Design review of a minibinder against a Marinitoga protein

The starting design was a 68-residue minibinder with three helices, set against a pyridoxamine 5'-phosphate oxidase N-terminal domain-containing protein from Marinitoga.

Target sequence: MDKKEVMKKLGKFLAETKTGVLGWVNKDGYPELRWMSPCLMPYNTDCTYAITLEDFPKVNDLKNNGKVQWLIQNKSLTEVINIYGKINIIEDALFKSEVLENLSSNLVAIWKLEDDAEFVVLETIIEEIVYYDTMKGIKERINFREE

Starting binder sequence: SNKLSKKKVRKIIFRAKKKARRDGEYDAYTVIHYAVKMFREAVANGEDDDDDDALSLQDLIDILHAIL

Here is the predicted structure of the unmutated complex.
Amino acid sequence: MDKKEVMKKLGKFLAETKTGVLGWVNKDGYPELRWMSPCLMPYNTDCTYAITLEDFPKVNDLKNNGKVQWLIQNKSLTEVINIYGKINIIEDALFKSEVLENLSSNLVAIWKLEDDAEFVVLETIIEEIVYYDTMKGIKERINFREE
Amino acid sequence: SNKLSKKKVRKIIFRAKKKARRDGEYDAYTVIHYAVKMFREAVANGEDDDDDDALSLQDLIDILHAIL
Repeated sequence: MDKKEVMKKLGKFLAETKTGVLGWVNKDGYPELRWMSPCLMPYNTDCTYAITLEDFPKVNDLKNNGKVQWLIQNKSLTEVINIYGKINIIEDALFKSEVLENLSSNLVAIWKLEDDAEFVVLETIIEEIVYYDTMKGIKERINFREE
Repeated sequence: SNKLSKKKVRKIIFRAKKKARRDGEYDAYTVIHYAVKMFREAVANGEDDDDDDALSLQDLIDILHAIL
């Protein structure tokens, strides 16, 4: 399985289940876990994208330590993707608008109508994916890091 | 209908966020807790909306879990 194939499966899982789990390290060194709904851009970036409130506590945690994991799965919980990566926080207004348009229609409807955007983009730069299919006994590691 | 307009839902999210900050409990579950209470109070006060674009309590919860 190559990068293109696993990103296609990731897109399918996100369309099907909407929600993954983001794991990060807080300012005290403890792991934090939260449901979030990331998306992919319609063009290849080898990244995932989510939004959060610009003043939310996880933003400062991520500025301090951007190393994260995502846990994303299919609806039947028989296929799992673990994403290892680093989050960049993006505040650029044009890019925020572009990401917002790729999120769920309810999120778009809530935030698109507001000129004062109170959110930031969480761009996860993917470093490695572990894909697992429990029914077929498949486990694959896909490296995204530069050589 | 037990649904609120998108504009009212946006206001509820903002108010819930502000209340959580004022109370010194600015975390996902506190914001969600306050937002759910405010949504239910608005419906109980007759502010619900039958518009096709109106949002349910479950829609509000889904939105907040997506971003918090």

The binder's first helix lay along target Ala109 and Ile110, then formed salt bridges with target Glu114, Glu118 and Asp55. Binder Tyr26, in the following loop, rested on target Asp55, Phe56 and Pro57, while the second helix met target Arg34. The third helix and the C-terminus reached the target's strands, with binder Ile67 among target Ile51, Leu107 and Trp111.

All structures were computed, and the effect of each mutation was inferred from a model's assessment of the interface rather than measured. Every mutation was made in the binder, on the running best.

The first variant, Lys6Pro, was predicted to bind more strongly than the starting design. Proline kept lysine's packing on target Ala109, and binder Leu55 gained contact with target Asn106. Proline can suit the beginning of a helix and may have steadied this one, though the contacts alone did not explain the gain. This variant became the running best.

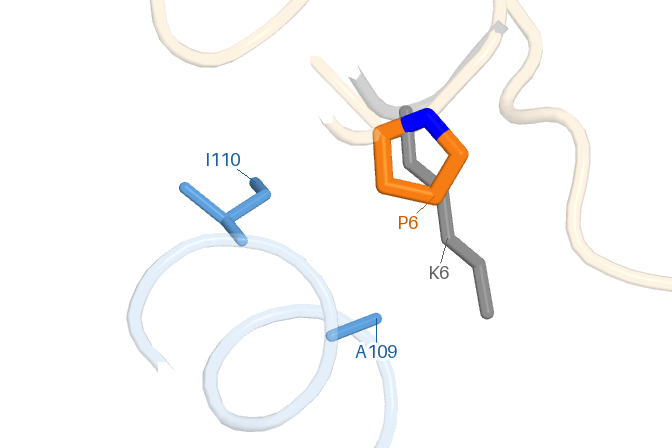
Lys6Pro beside target Ala109 and Ile110, with the old side chain gray, the new one orange and target residues blue. Throughout, dashed lines are the polar contacts of just the one model drawn; the text follows the consensus of the predictions, so the two can differ.

Following Tyr26Phe and Ala28Leu, the binder was expected to hold the target far less tightly. Phe26 kept the ring's packing but lacked the hydroxyl to hydrogen-bond with target Asp55, while Leu28 touched target Arg34 as alanine had. Hydrogen bonds from binder Tyr29 to target Arg34 and from binder Ala66 to target Ser37 also disappeared, suggesting a wider shift. Neither mutation was kept.

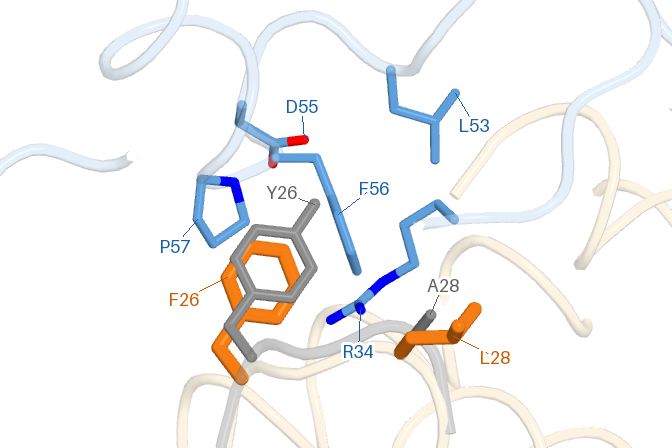
Tyr26Phe and Ala28Leu with target Arg34, Leu53, Asp55, Phe56 and Pro57.

Modelling Tyr29Glu with Ile63Ala suggested better binding. In the second helix, glutamate replaced tyrosine's hydrogen bond and packing on target Arg34 with a salt bridge. In the third, alanine gave up most of isoleucine's contact with target Asn106, Leu107 and Ile110, while binder Ile13 settled against target Ile110 and Trp111. Charge pairing or a closer fit could have been responsible, and both mutations were carried forward.

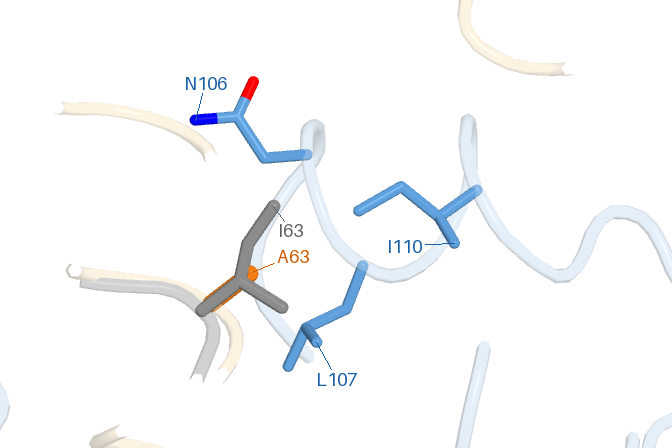
Ile63Ala with target Asn106, Leu107 and Ile110.

For Arg10Phe, Ala28Tyr and Ala66Leu together, predicted affinity fell far below the running best. Phe10 extended the first helix's packing from target Ile110 to Trp111 and Glu114, and Tyr28 traded target Phe56 for Arg34. Leu66 reached target Leu107 but lost alanine's backbone hydrogen bond to target Ser37. The added bulk may have unseated the binder, and all three were dropped.

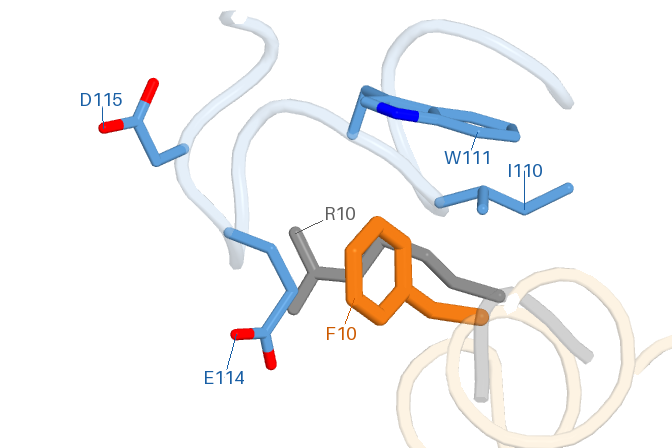
Arg10Phe with target Ile110, Trp111, Glu114 and Asp115.

The variant with Pro6Val, Arg21Lys and Leu68Ile was predicted to bind much more weakly. Val6 still touched target Ala109, and Lys21 preserved the salt bridge to target Asp55. At the C-terminus, Ile68 lost leucine's packing on target Leu53, and the nearby bond from binder Ala66 to target Ser37 broke. Isoleucine's branching close to the backbone may have fitted poorly, but its effect was not isolated.

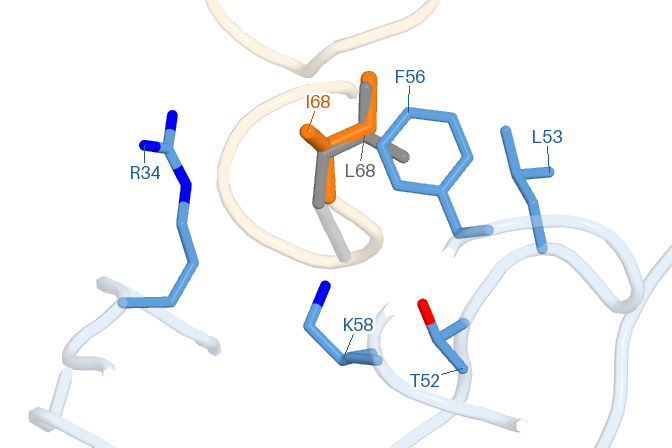
Leu68Ile with target Arg34, Thr52, Leu53, Phe56 and Lys58.

Following Ala28Val alone, the binder was expected to bind less tightly. Valine kept alanine's contact with target Phe56 and added one with target Arg34. The larger, branched side chain may have crowded this spot or suited the second helix less well, so alanine stayed.

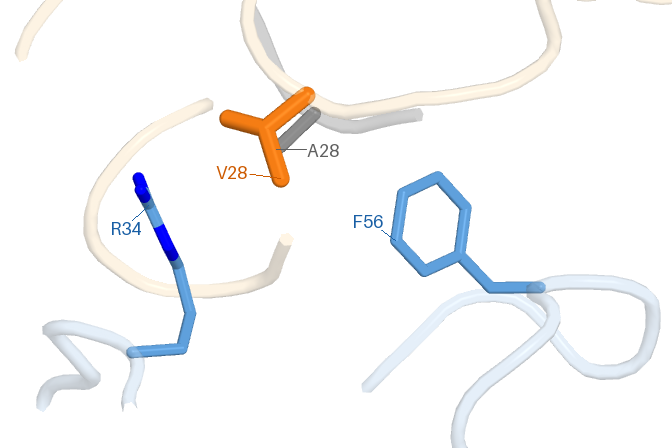
Ala28Val with target Arg34 and Phe56.

Modelling Lys7Arg, Phe14Leu and Arg21Lys, all in the first helix, pointed to stronger binding. Position 7 made no lasting target contact with either residue, and Lys21 kept the salt bridge to target Asp55. Phe14 had only grazed target Glu118, whereas Leu14 packed against both Glu118 and Trp111, and binder Arg10 also reached that tryptophan. A better fit by leucine was plausible but unproven. All three entered the running best.

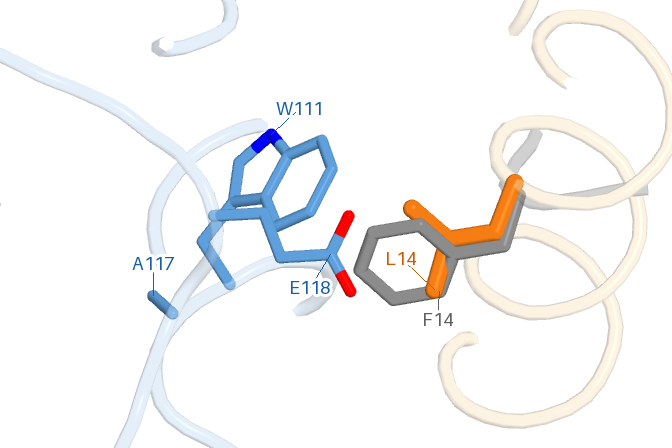
Phe14Leu with target Trp111, Ala117 and Glu118.

With Lys21Ile and Ile67Glu, predicted affinity declined. Ile21 could not form lysine's salt bridge and hardly reached target Asp55. Glu67 gained a hydrogen bond to target Trp111 but lost contact with target Leu107, and it placed a charge among nonpolar side chains. Either change could have been costly, and neither was retained.

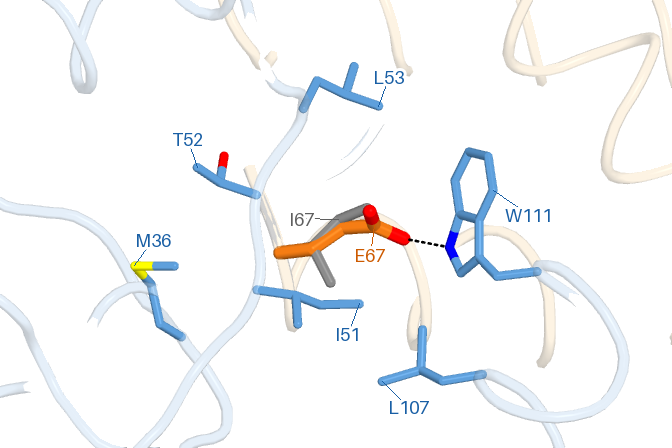
Ile67Glu with target Met36, Ile51, Thr52, Leu53, Leu107 and Trp111.

The Ile13Ala variant was predicted to bind more weakly than the running best. Isoleucine had spanned target Ile110 and Trp111 from the first helix, but alanine reached only the tryptophan. A new salt bridge from binder Arg10 to target Asp116 apparently did not repay the lost hydrophobic packing, so isoleucine remained.

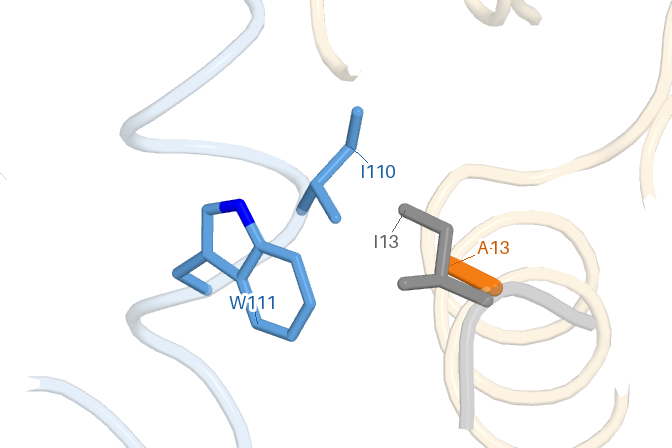
Ile13Ala with target Ile110 and Trp111.

Following Leu68Glu, the expected hold on the target loosened. The terminal residue left target Leu53 and Phe56 for Arg34 and Trp35, hydrogen-bonding to the latter's backbone while keeping its own backbone bond to target Lys58. Binder Lys17 also lost contact with target Leu53. Covering the nonpolar patch seemed more valuable than the added polar contact, and leucine stayed.

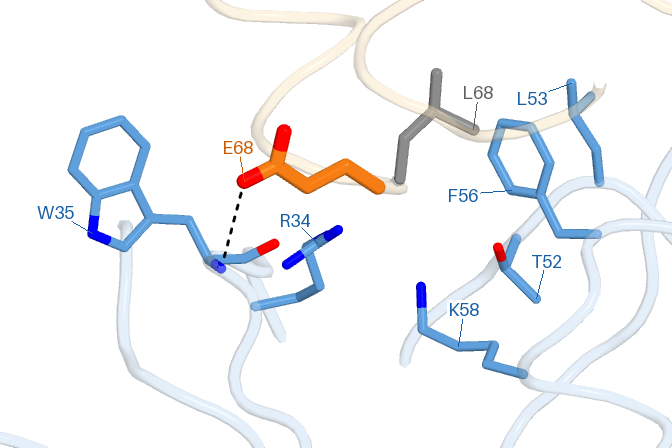
Leu68Glu with target Arg34, Trp35, Thr52, Leu53, Phe56 and Lys58.

Modelling Tyr26Phe by itself suggested essentially unchanged binding. The ring lost its hydrogen bond and packing with target Asp55 but remained on target Phe56 and Pro57, which binder Val31 joined by touching Phe56. The hydroxyl therefore looked dispensable. This cast suspicion on Ala28Leu in the earlier pairing, although the surrounding sequence had since changed. Tyrosine was retained.

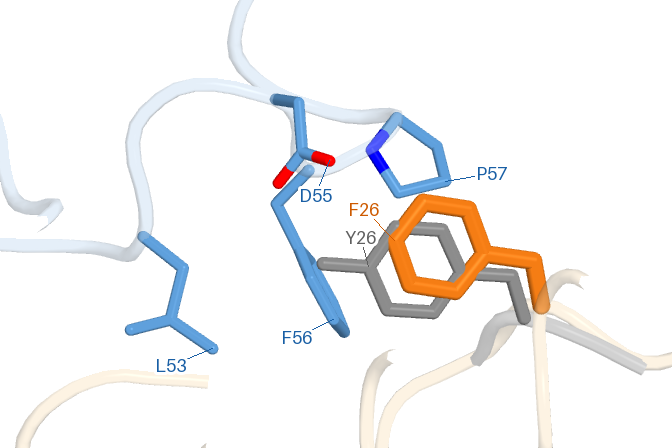
Tyr26Phe with target Leu53, Asp55, Phe56 and Pro57.

For Ile13Met, Tyr26Phe and Ile67Leu, the prediction was a steep decline in affinity. Met13 lost target Trp111, and Phe26 lost target Pro57 along with the bond to Asp55. Leu67 gained target Leu53 and Phe119 but gave up Leu107 and the backbone hydrogen bond to Thr52. Binder His65 and Ala66 also lost their holds on target Trp35 and Ser37. Since Tyr26Phe alone had been tolerated, the isoleucine replacements were the likelier causes.

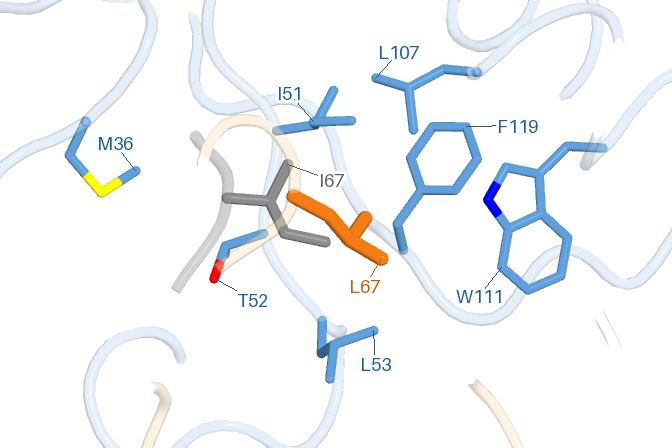
Ile67Leu with target Met36, Ile51, Thr52, Leu53, Leu107, Trp111 and Phe119.

The variant carrying Asp27Glu and Ala66Ile was predicted to bind far more weakly. Loop position 27 only brushed target Phe56 with either acid. Ile66 packed against target Ile51, Leu103 and Leu107, but the backbone bond to target Ser37 vanished, as did binder His65's contact with target Trp35. As with leucine earlier, a large residue at 66 may have pushed the binder's backbone away.

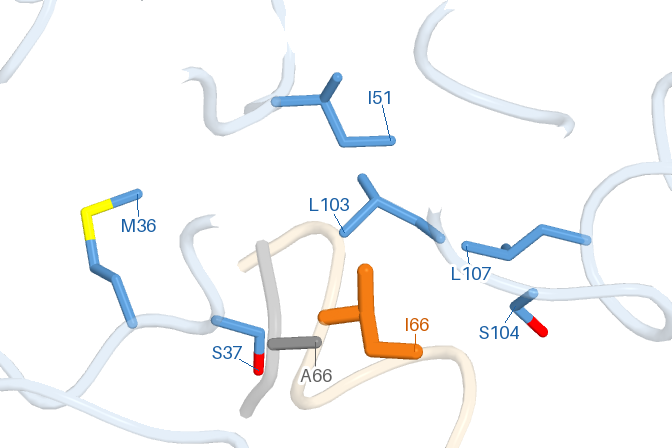
Ala66Ile with target Met36, Ser37, Ile51, Leu103, Ser104 and Leu107.

Following Pro6Lys and Tyr26Asn, much looser binding was expected. Lys6 still met target Ala109, but the reversion undid the first gain and binder Leu55 lost target Asn106. Asn26 touched only target Pro57, leaving Asp55 and Phe56. Given that phenylalanine had been tolerated, removing the aromatic ring probably added to the cost. Both were discarded.

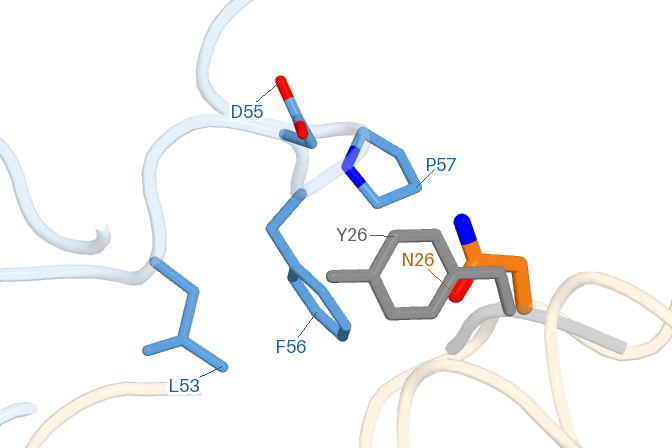
Tyr26Asn with target Leu53, Asp55, Phe56 and Pro57.

Modelling Arg7Lys indicated about the same binding as the running best. Neither side chain held a consistent contact with the target, and the charge was conserved. Arginine stayed, but the earlier gain in the first helix now seemed more likely to have come from positions 14 or 21.

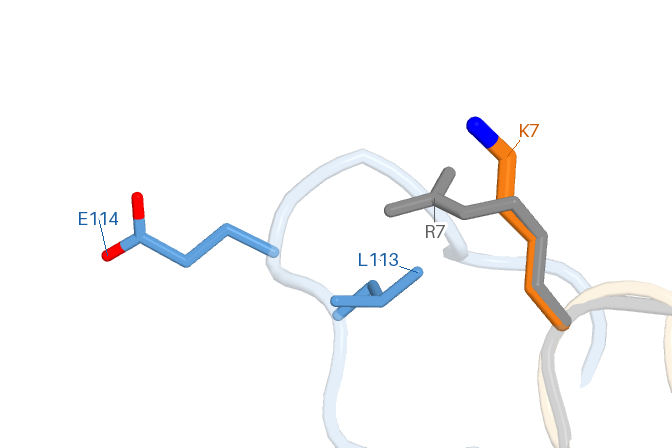
Arg7Lys with target Leu113 and Glu114.

With Ile67Phe, predicted affinity dropped. Phenylalanine kept all of isoleucine's contacts and added packing on target Thr52 and Leu53, while binder Asp59 lost its hydrogen bond to target Asn106. The ring may have been too large for the pocket, shifting the third helix, and isoleucine was kept.

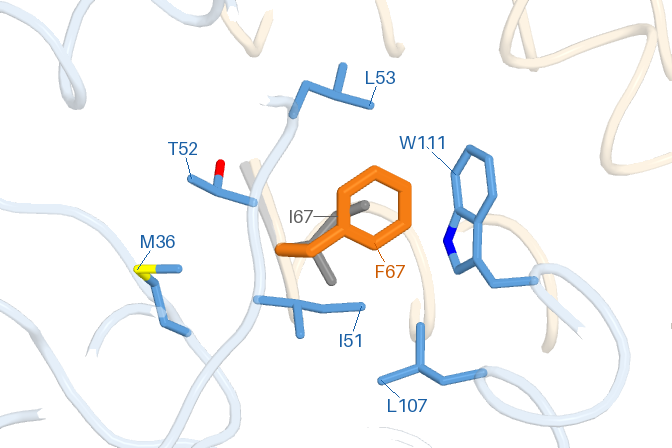
Ile67Phe with target Met36, Ile51, Thr52, Leu53, Leu107 and Trp111.

The variant with Arg7Ile and Ala63Glu was predicted to bind about as strongly as the running best. Position 7 again stayed clear of the target. Unlike alanine, Glu63 hydrogen-bonded to target Ser104 and Asn106 and packed on Asn106 and Leu107. However, binder Asp59 lost target Asn106 and binder Ile13 lost target Ile110, so gains and losses may have cancelled. Neither mutation was adopted.

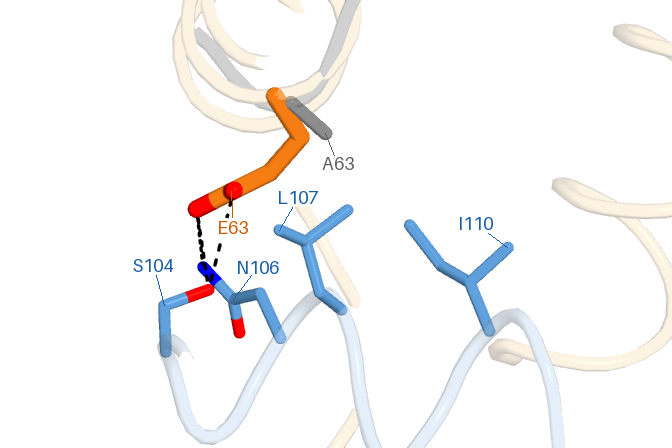
Ala63Glu with target Ser104, Asn106, Leu107 and Ile110.

The best design overall carried Lys6Pro, Lys7Arg, Phe14Leu, Arg21Lys, Tyr29Glu and Ile63Ala. It was predicted to bind far better than the start, with a confidently modelled interface.

Final binder sequence: SNKLSPRKVRKIILRAKKKAKRDGEYDAETVIHYAVKMFREAVANGEDDDDDDALSLQDLIDALHAIL

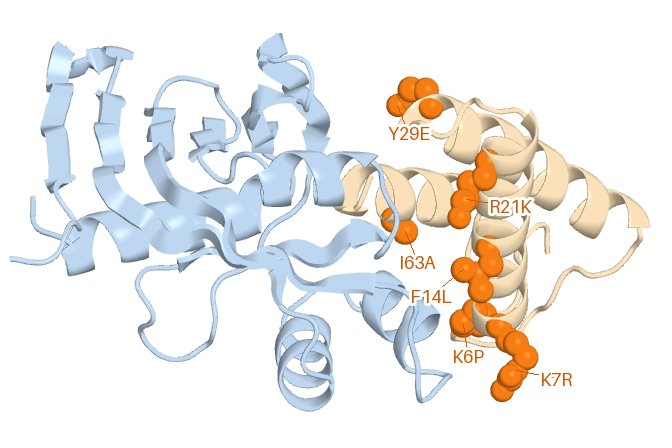
The final complex, with the target pale blue, the binder pale orange and side chains that differ from the start as orange spheres.

The predictions favored a closely fitted hydrophobic core. Binder Val9, Arg10, Ile13 and Leu14 together covered target Ile110 and Trp111, with proline preferred at position 6. At the C-terminus, the preference was for a small residue at 66 that preserved the backbone bond to target Ser37, isoleucine at 67 among target Ile51, Leu107 and Trp111, and leucine at 68 over target Leu53 and Phe56.

Around that core, the favored design had positive residues at binder positions 17 and 21 facing target Asp55, with Lys17 also pairing with target Glu118. It had an aromatic ring at 26 on target Phe56 and Pro57, and glutamate at 29 opposite target Arg34. Position 7 appeared permissive, and 63 accepted alanine or glutamate. The predictions argued against enlarging 28 or 66, shrinking 13, and putting a charge at 67 or 68, although several of these changes were seen only in combination. Added contacts were a poor guide when they disturbed the existing fit.